The starting design is a nanobody that sits on a largely helical surface of a helix-turn-helix domain-containing protein from Lactobacillaceae, using all three CDRs and part of its framework.

Target: MSDLGNKKIMAENIQRLMDSHGISRRKLATDLGFSYTTLSAWLQGETYPRIDKIEMMANYFGVSKADLVERPHKENKVAETIAAHIDDDTPEEERQQIINFIENLKKARK

Starting nanobody: QVKLEESGGGLVQAGGSLRLSCAASGRGLRILLMGWFRQTPGKERELVAAIDWIYGETHYADSVKGRFTISRDNAKSTVYLQMNSLKPEDTAVYYCAAIIRPPLRVYWGPGTQVTVSS

Predicted structure:
Amino acid sequence: MSDLGNKKIMAENIQRLMDSHGISRRKLATDLGFSYTTLSAWLQGETYPRIDKIEMMANYFGVSKADLVERPHKENKVAETIAAHIDDDTPEEERQQIINFIENLKKARK
Amino acid sequence: QVKLEESGGGLVQAGGSLRLSCAASGRGLRILLMGWFRQTPGKERELVAAIDWIYGETHYADSVKGRFTISRDNAKSTVYLQMNSLKPEDTAVYYCAAIIRPPLRVYWGPGTQVTVSS
Repeated sequence: MSDLGNKKIMAENIQRLMDSHGISRRKLATDLGFSYTTLSAWLQGETYPRIDKIEMMANYFGVSKADLVERPHKENKVAETIAAHIDDDTPEEERQQIINFIENLKKARK
Repeated sequence: QVKLEESGGGLVQAGGSLRLSCAASGRGLRILLMGWFRQTPGKERELVAAIDWIYGETHYADSVKGRFTISRDNAKSTVYLQMNSLKPEDTAVYYCAAIIRPPLRVYWGPGTQVTVSS
């Protein structure tokens, strides 16, 4: 079975991002307009959010949908998320700084 | 606006320890990655250590691995660099750096001097 649609993987990913940002269940629900009970069911692995809710959470945490739906990969996953957010109108100087940080991060993996 | 504030630098004897702190402040921060670069005169900044906000994974330059430890306090948007077994070669200005969105940018702290005497 692929990682897509896995309730436990989704629950773990949401919880990890909440912990990383110091965000409570109630705050996440309030900020995104989710009912507390609906969010609780996702976090308990009882139900799976629809794609529009996944998109909302990805945007809220500043990550990609893949960071929510897929099992975490240990190697350079954050570099992929960061690179995906470099857009066409990013000033060249800012783009070069981001790329340089990512390249250094990849060299320093472990 | 986003602001990085560093502390903890100074002068220390070889073999000693220092702990650097860097706190990020601003509204609506979405930190993706935070860490430390260092720079000596005439050289480019080099990555020392970093930790990501998505998976909590740590990364170290080979020259500091085993001696330095990066950690974070998520509630305070703060990273710490514990620097043990310091060598004169570790002497540099240490800059906190973070990748934060929106918009996606690298932010830099003002830098803190670390000087390791023999």

Numbering is sequential along each chain, with no antibody scheme. CDR1 and CDR3 meet over target Ile82 and Phe101, while CDR2 reaches target Arg16, Ser20 and Asp67. All structures and outcomes here are computed, and none has been confirmed by experiment.

## Variant 1: position 33

The CDR1 replacement p.Leu33Lys is strongly disfavored by the calculation, so the starting design remains the current lead. Binder Leu33 nestles among target Ile82, Phe101 and Leu105, whereas the lysine variant cannot be placed reliably. Burying a charge among these hydrocarbon side chains is probably too costly.

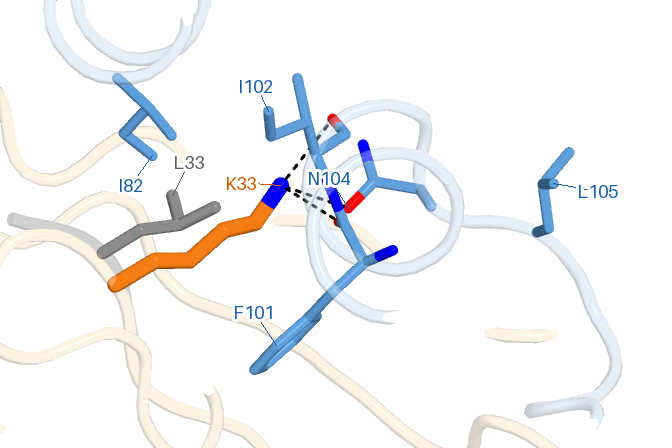
The p.Leu33Lys site, with the old side chain gray, the new one orange, and target residues including Ile82, Phe101 and Leu105 blue. These views use one predicted model apiece and draw its polar contacts as dashes; the discussion ignores those that don't recur across predictions.

## Variant 2: positions 32 and 53

With p.Leu32Ile and p.Trp53Gly, predicted affinity is lower. Either residue at binder position 32 touches target Ile82. In CDR2, Trp53 rests against target Ser20 and His21 and hydrogen-bonds to Ser20, while glycine offers only a backbone bond to His21. Losing the ring seems the likelier cause, though neither replacement is tested alone.

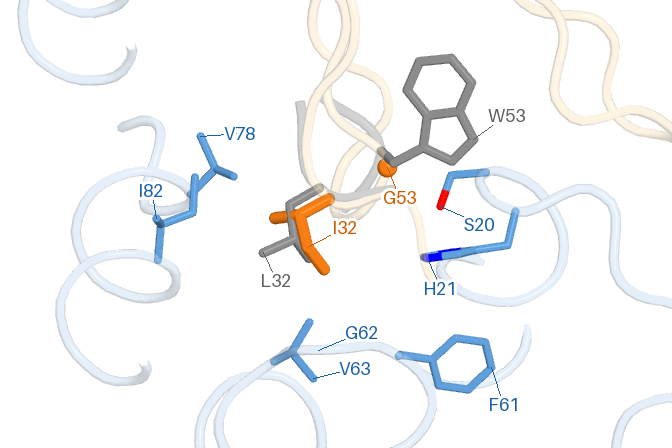
Replacements p.Leu32Ile and p.Trp53Gly, with target Ser20, His21 and Ile82.

## Variant 3: positions 52 and 105

Combining p.Asp52Tyr and p.Arg105His is inferior by the score. Binder Tyr52 keeps the contact with target Val78 and adds a hydrogen bond to Asn76. In CDR3, His105 still touches target Glu94 but lacks arginine's salt bridge. Neighboring CDR2 residues also lose contacts, so the bulky tyrosine may be displacing its loop.

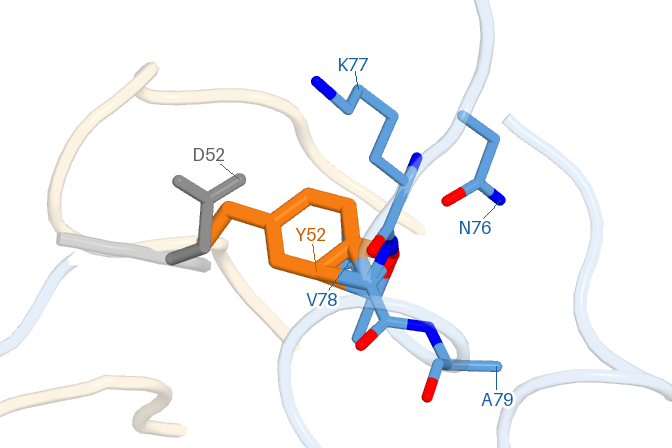
Replacement p.Asp52Tyr beside target Asn76 and Val78.

## Variant 4: position 100

Computed binding goes up with p.Ile100Met, and this variant becomes the current lead. Neither side chain at this CDR3 position makes a consistent target contact. Elsewhere, binder Arg30 gains target Gly62 and binder Val106 loses target Phe101. The contacts do not explain the improvement.

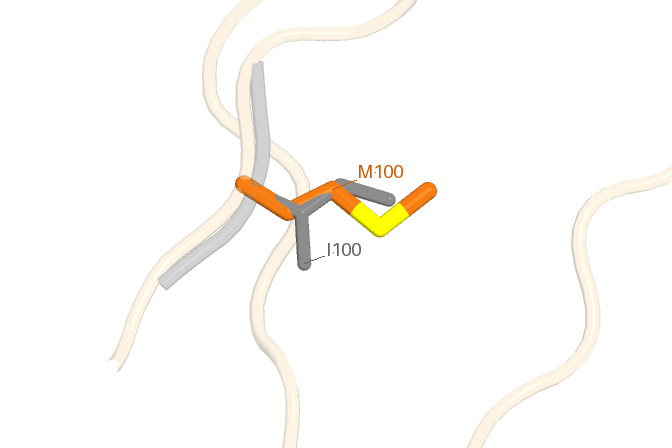
Replacement p.Ile100Met, with no target residue near enough to draw.

## Variant 5: position 50

The replacement p.Ala50Glu is expected to reduce affinity sharply. In CDR2, Ala50 only grazes target Phe101 and Leu105. Glutamate hydrogen-bonds to the Leu105 backbone, but binder Leu33 loses its contact with that leucine. A larger, charged group plausibly crowds the hydrophobic patch.

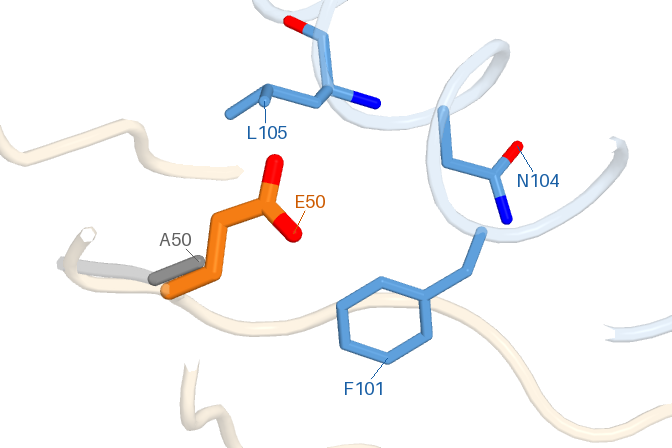
Replacement p.Ala50Glu near target Phe101, Asn104 and Leu105.

## Variant 6: position 105

After p.Arg105Lys, predicted affinity is essentially unchanged, and the current lead stays. Both side chains lie against target Glu94. Lysine forms a salt bridge that arginine lacks in the current lead's model, but this brings no evident benefit.

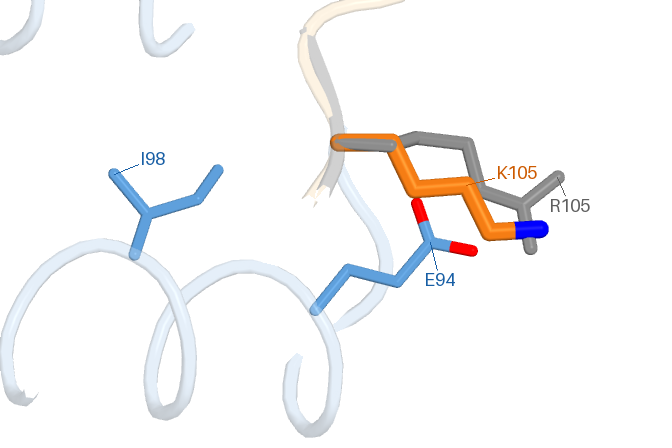
Replacement p.Arg105Lys with target Glu94 and Ile98.

## Variant 7: positions 53 and 105

The pair p.Trp53Tyr and p.Arg105Lys is about level by the score and is not kept. Binder Tyr53 lies against target Ser20 and His21 and retains the hydrogen bond from its own backbone to Ser20. Binder Lys105 touches target Glu94, as arginine does. Set beside the glycine variant, this suggests that another aromatic ring can serve at position 53.

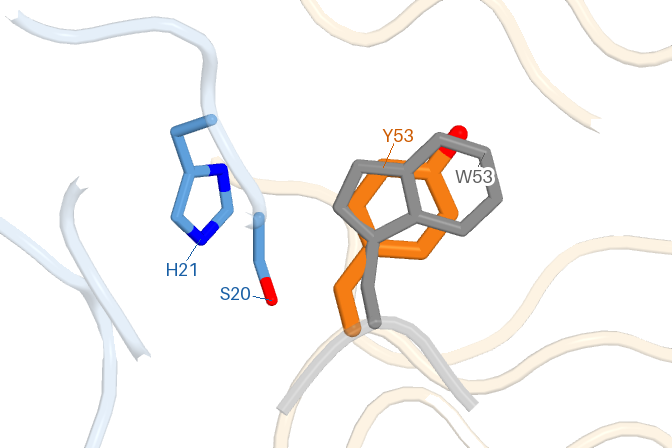
Replacement p.Trp53Tyr beside target Ser20 and His21.

## Variant 8: positions 59 and 104

Together, p.His59Glu and p.Leu104Met are favored by the calculation, and both join Met100 in the current lead. In CDR2, Glu59 trades histidine's contact with target Leu105 for Val78 and Arg109, whose positive charge may suit it. In CDR3, Met104 keeps leucine's contacts with target His85, Ile86 and Ile98 but loses Ile82. Either replacement could account for the gain.

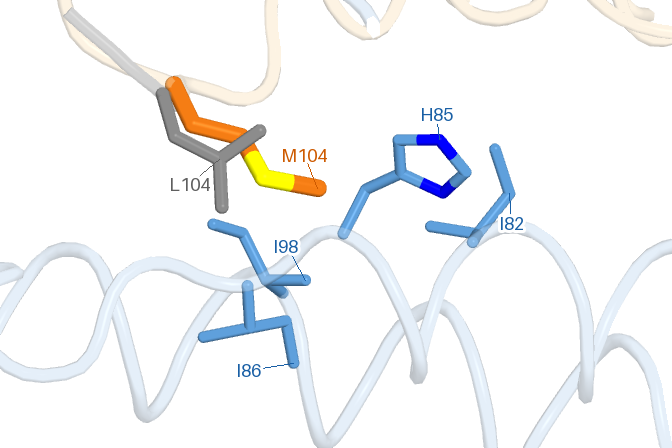
Replacement p.Leu104Met among target Ile82, His85, Ile86 and Ile98.

## Variant 9: positions 59 and 101

Predicted affinity is higher with p.Glu59His and p.Arg101Trp, so the current lead now carries Met100, Trp101 and Met104, with His59 restored. That histidine contacts target Leu105 and Arg109, and binder Leu33 regains Leu105.

Binder Trp101 gives up arginine's salt bridge to target Asp87, lying against Gly62 and His85 and hydrogen-bonding to the target's Asn59 backbone. A flat ring may fit well over glycine, although its effect is not separated from the reversion.

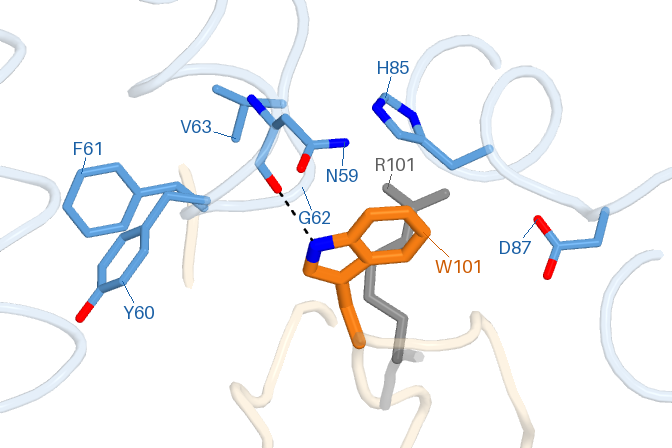
Replacement p.Arg101Trp with target Asn59, Gly62, His85 and Asp87.

## Variant 10: positions 30 and 55

Computed binding goes down steeply with p.Arg30Asn and p.Tyr55Glu. In CDR1, Arg30 touches target His21, Tyr60 and Phe61, while the shorter asparagine finds no lasting partner. In CDR2, Tyr55 sits among target Arg16, Pro72, Asn76 and Val78 and hydrogen-bonds to Asp67. Glutamate reaches only target Lys74, perhaps because Asp67 repels it. Both losses may contribute.

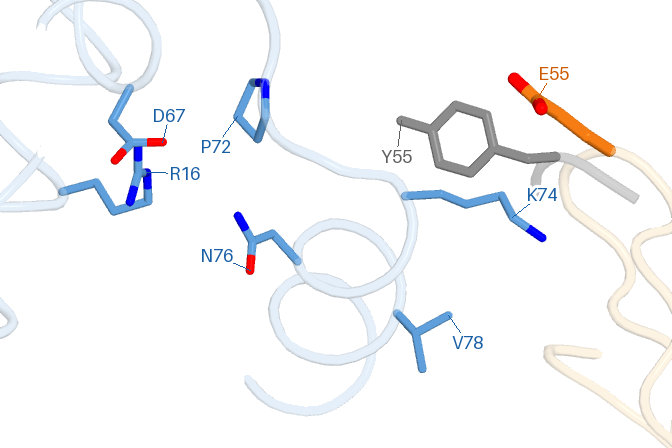
Replacement p.Tyr55Glu with target Arg16, Asp67, Pro72 and Lys74.

## Variant 11: positions 52 and 55

The calculation disfavors p.Asp52Asn with p.Tyr55Arg. Binder Asn52 exchanges contact with target Val78 for a hydrogen bond to Asn76. Binder Arg55 touches target Asn76 and bonds to the His73 backbone, but abandons tyrosine's other partners, including Asp67. The new polar bonds apparently do not make up for the lost packing.

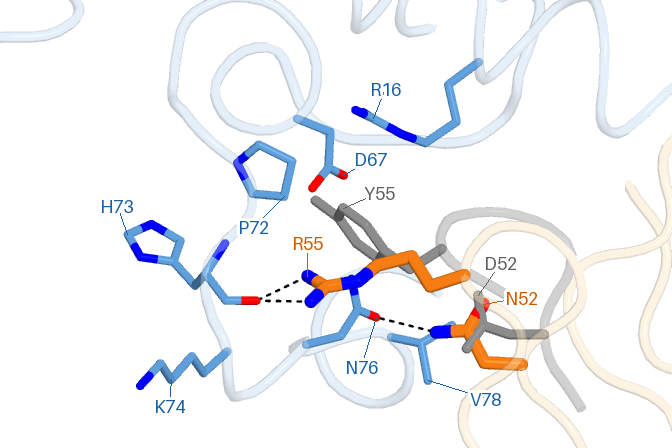
Replacements p.Asp52Asn and p.Tyr55Arg near target Asp67, His73, Asn76 and Val78.

## Variant 12: positions 101 and 104

A variant carrying p.Trp101Gly and p.Met104Leu is far inferior by the score. Glycine loses tryptophan's contacts with target Asn59, Gly62 and His85. Leucine keeps target Ile82 and His85 but loses Ile98. Since earlier leads accommodate Leu104, removing the ring, and possibly loosening CDR3, is the more likely cause.

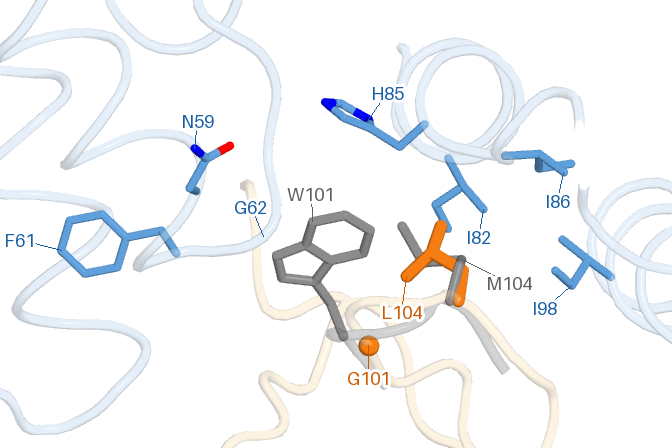
Replacements p.Trp101Gly and p.Met104Leu with target Gly62, Ile82, His85 and Ile98.

## Variant 13: positions 31 and 105

Introducing p.Ile31Leu and p.Arg105Pro is expected to reduce affinity. Binder position 31 merely brushes target His21 with either side chain. Proline stays against target Glu94 but loses the salt bridge arginine makes in the current lead. Lost charge or a constrained CDR3 backbone could be responsible, though position 31 cannot be excluded.

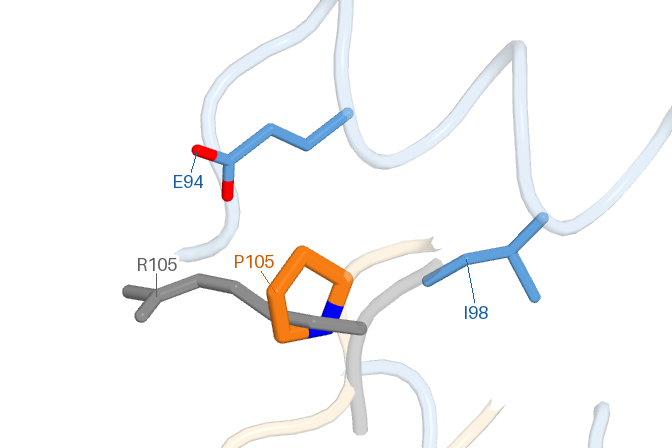
Replacement p.Arg105Pro beside target Glu94 and Ile98.

## Variant 14: positions 33 and 99

With p.Leu33Thr and p.Ile99Val, predicted affinity is much lower. Binder Val99 preserves isoleucine's contacts with target Ile82 and Phe101. Binder Thr33 holds only target Phe101, losing Ile82 and Leu105, and binder Trp53 loses contacts with target Ser20 and His21. The smaller side chains probably leave the hydrophobic patch underfilled.

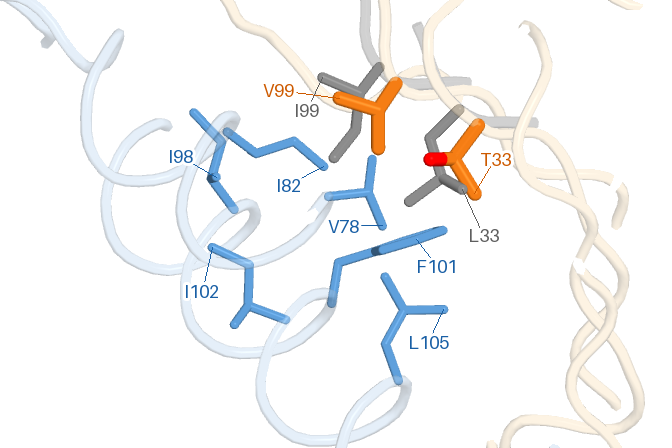
Replacements p.Leu33Thr and p.Ile99Val facing target Ile82, Phe101 and Leu105.

## Variant 15: positions 31 and 33

For p.Ile31Met plus p.Leu33Met, computed binding goes down. Binder position 31 still only skims target His21, and Met33 reaches the same target residues as leucine. These contacts do not explain the drop, although binder Ile54 losing its backbone bond to target Arg16 hints at a shifted fit.

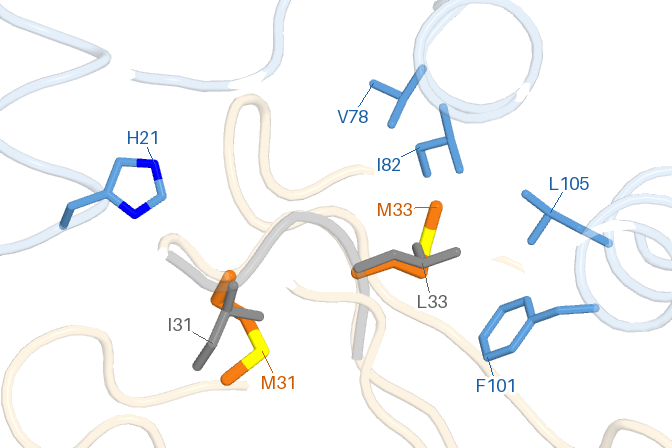
Replacements p.Ile31Met and p.Leu33Met with target His21, Ile82, Phe101 and Leu105.

## Variant 16: positions 33 and 55

The combination of p.Leu33Lys and p.Tyr55Asn is heavily disfavored by the calculation. It removes the leucine facing target Ile82, Phe101 and Leu105 and the tyrosine bonded to target Asp67, and no trustworthy binding arrangement emerges. Lysine alone does this in variant 1, so asparagine's share is unknown.

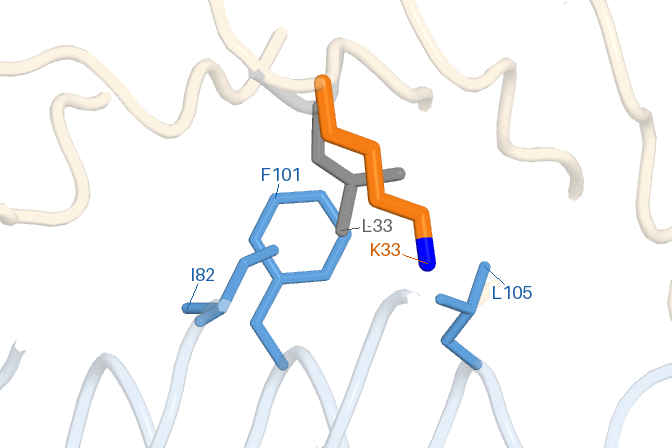
Replacement p.Leu33Lys, overlaid on the earlier design's pose, with target Ile82, Phe101 and Leu105.

## The resulting design and what the predictions favor

Variant 9 is the best overall, with predicted affinity far higher than the starting design's and a confidently modelled interface. Its net replacements, all in CDR3, are p.Ile100Met, p.Arg101Trp and p.Leu104Met.

Final nanobody: QVKLEESGGGLVQAGGSLRLSCAASGRGLRILLMGWFRQTPGKERELVAAIDWIYGETHYADSVKGRFTISRDNAKSTVYLQMNSLKPEDTAVYYCAAIMWPPMRVYWGPGTQVTVSS

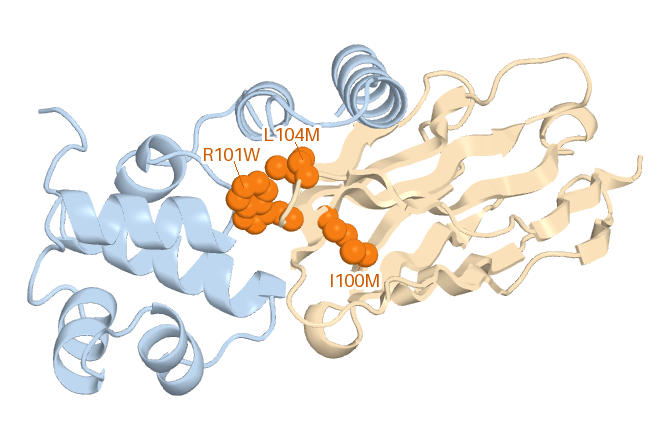
The final complex, with the target pale blue, the binder pale orange, and side chains that differ from the start as orange spheres.

The predictions favor a hydrophobic center, with binder Leu33 and Ile99 covering target Ile82 and Phe101, and Met104 extending toward target His85 and Ile98. Around it they favor aromatic rings: tryptophan or tyrosine at binder position 53 against target Ser20 and His21, Tyr55 bonded to target Asp67, and Trp101 over target Gly62 and His85. Binder Arg30 beside target Tyr60 appears worth keeping, as does arginine or lysine at position 105 beside target Glu94. Binder Met100 is favored without an evident contact. Many of these preferences are inferred from paired replacements.

The calculations argue against charge at binder positions 33 and 50, smaller side chains in the hydrophobic center, and removal of the surrounding rings, even when a new hydrogen bond appears in exchange.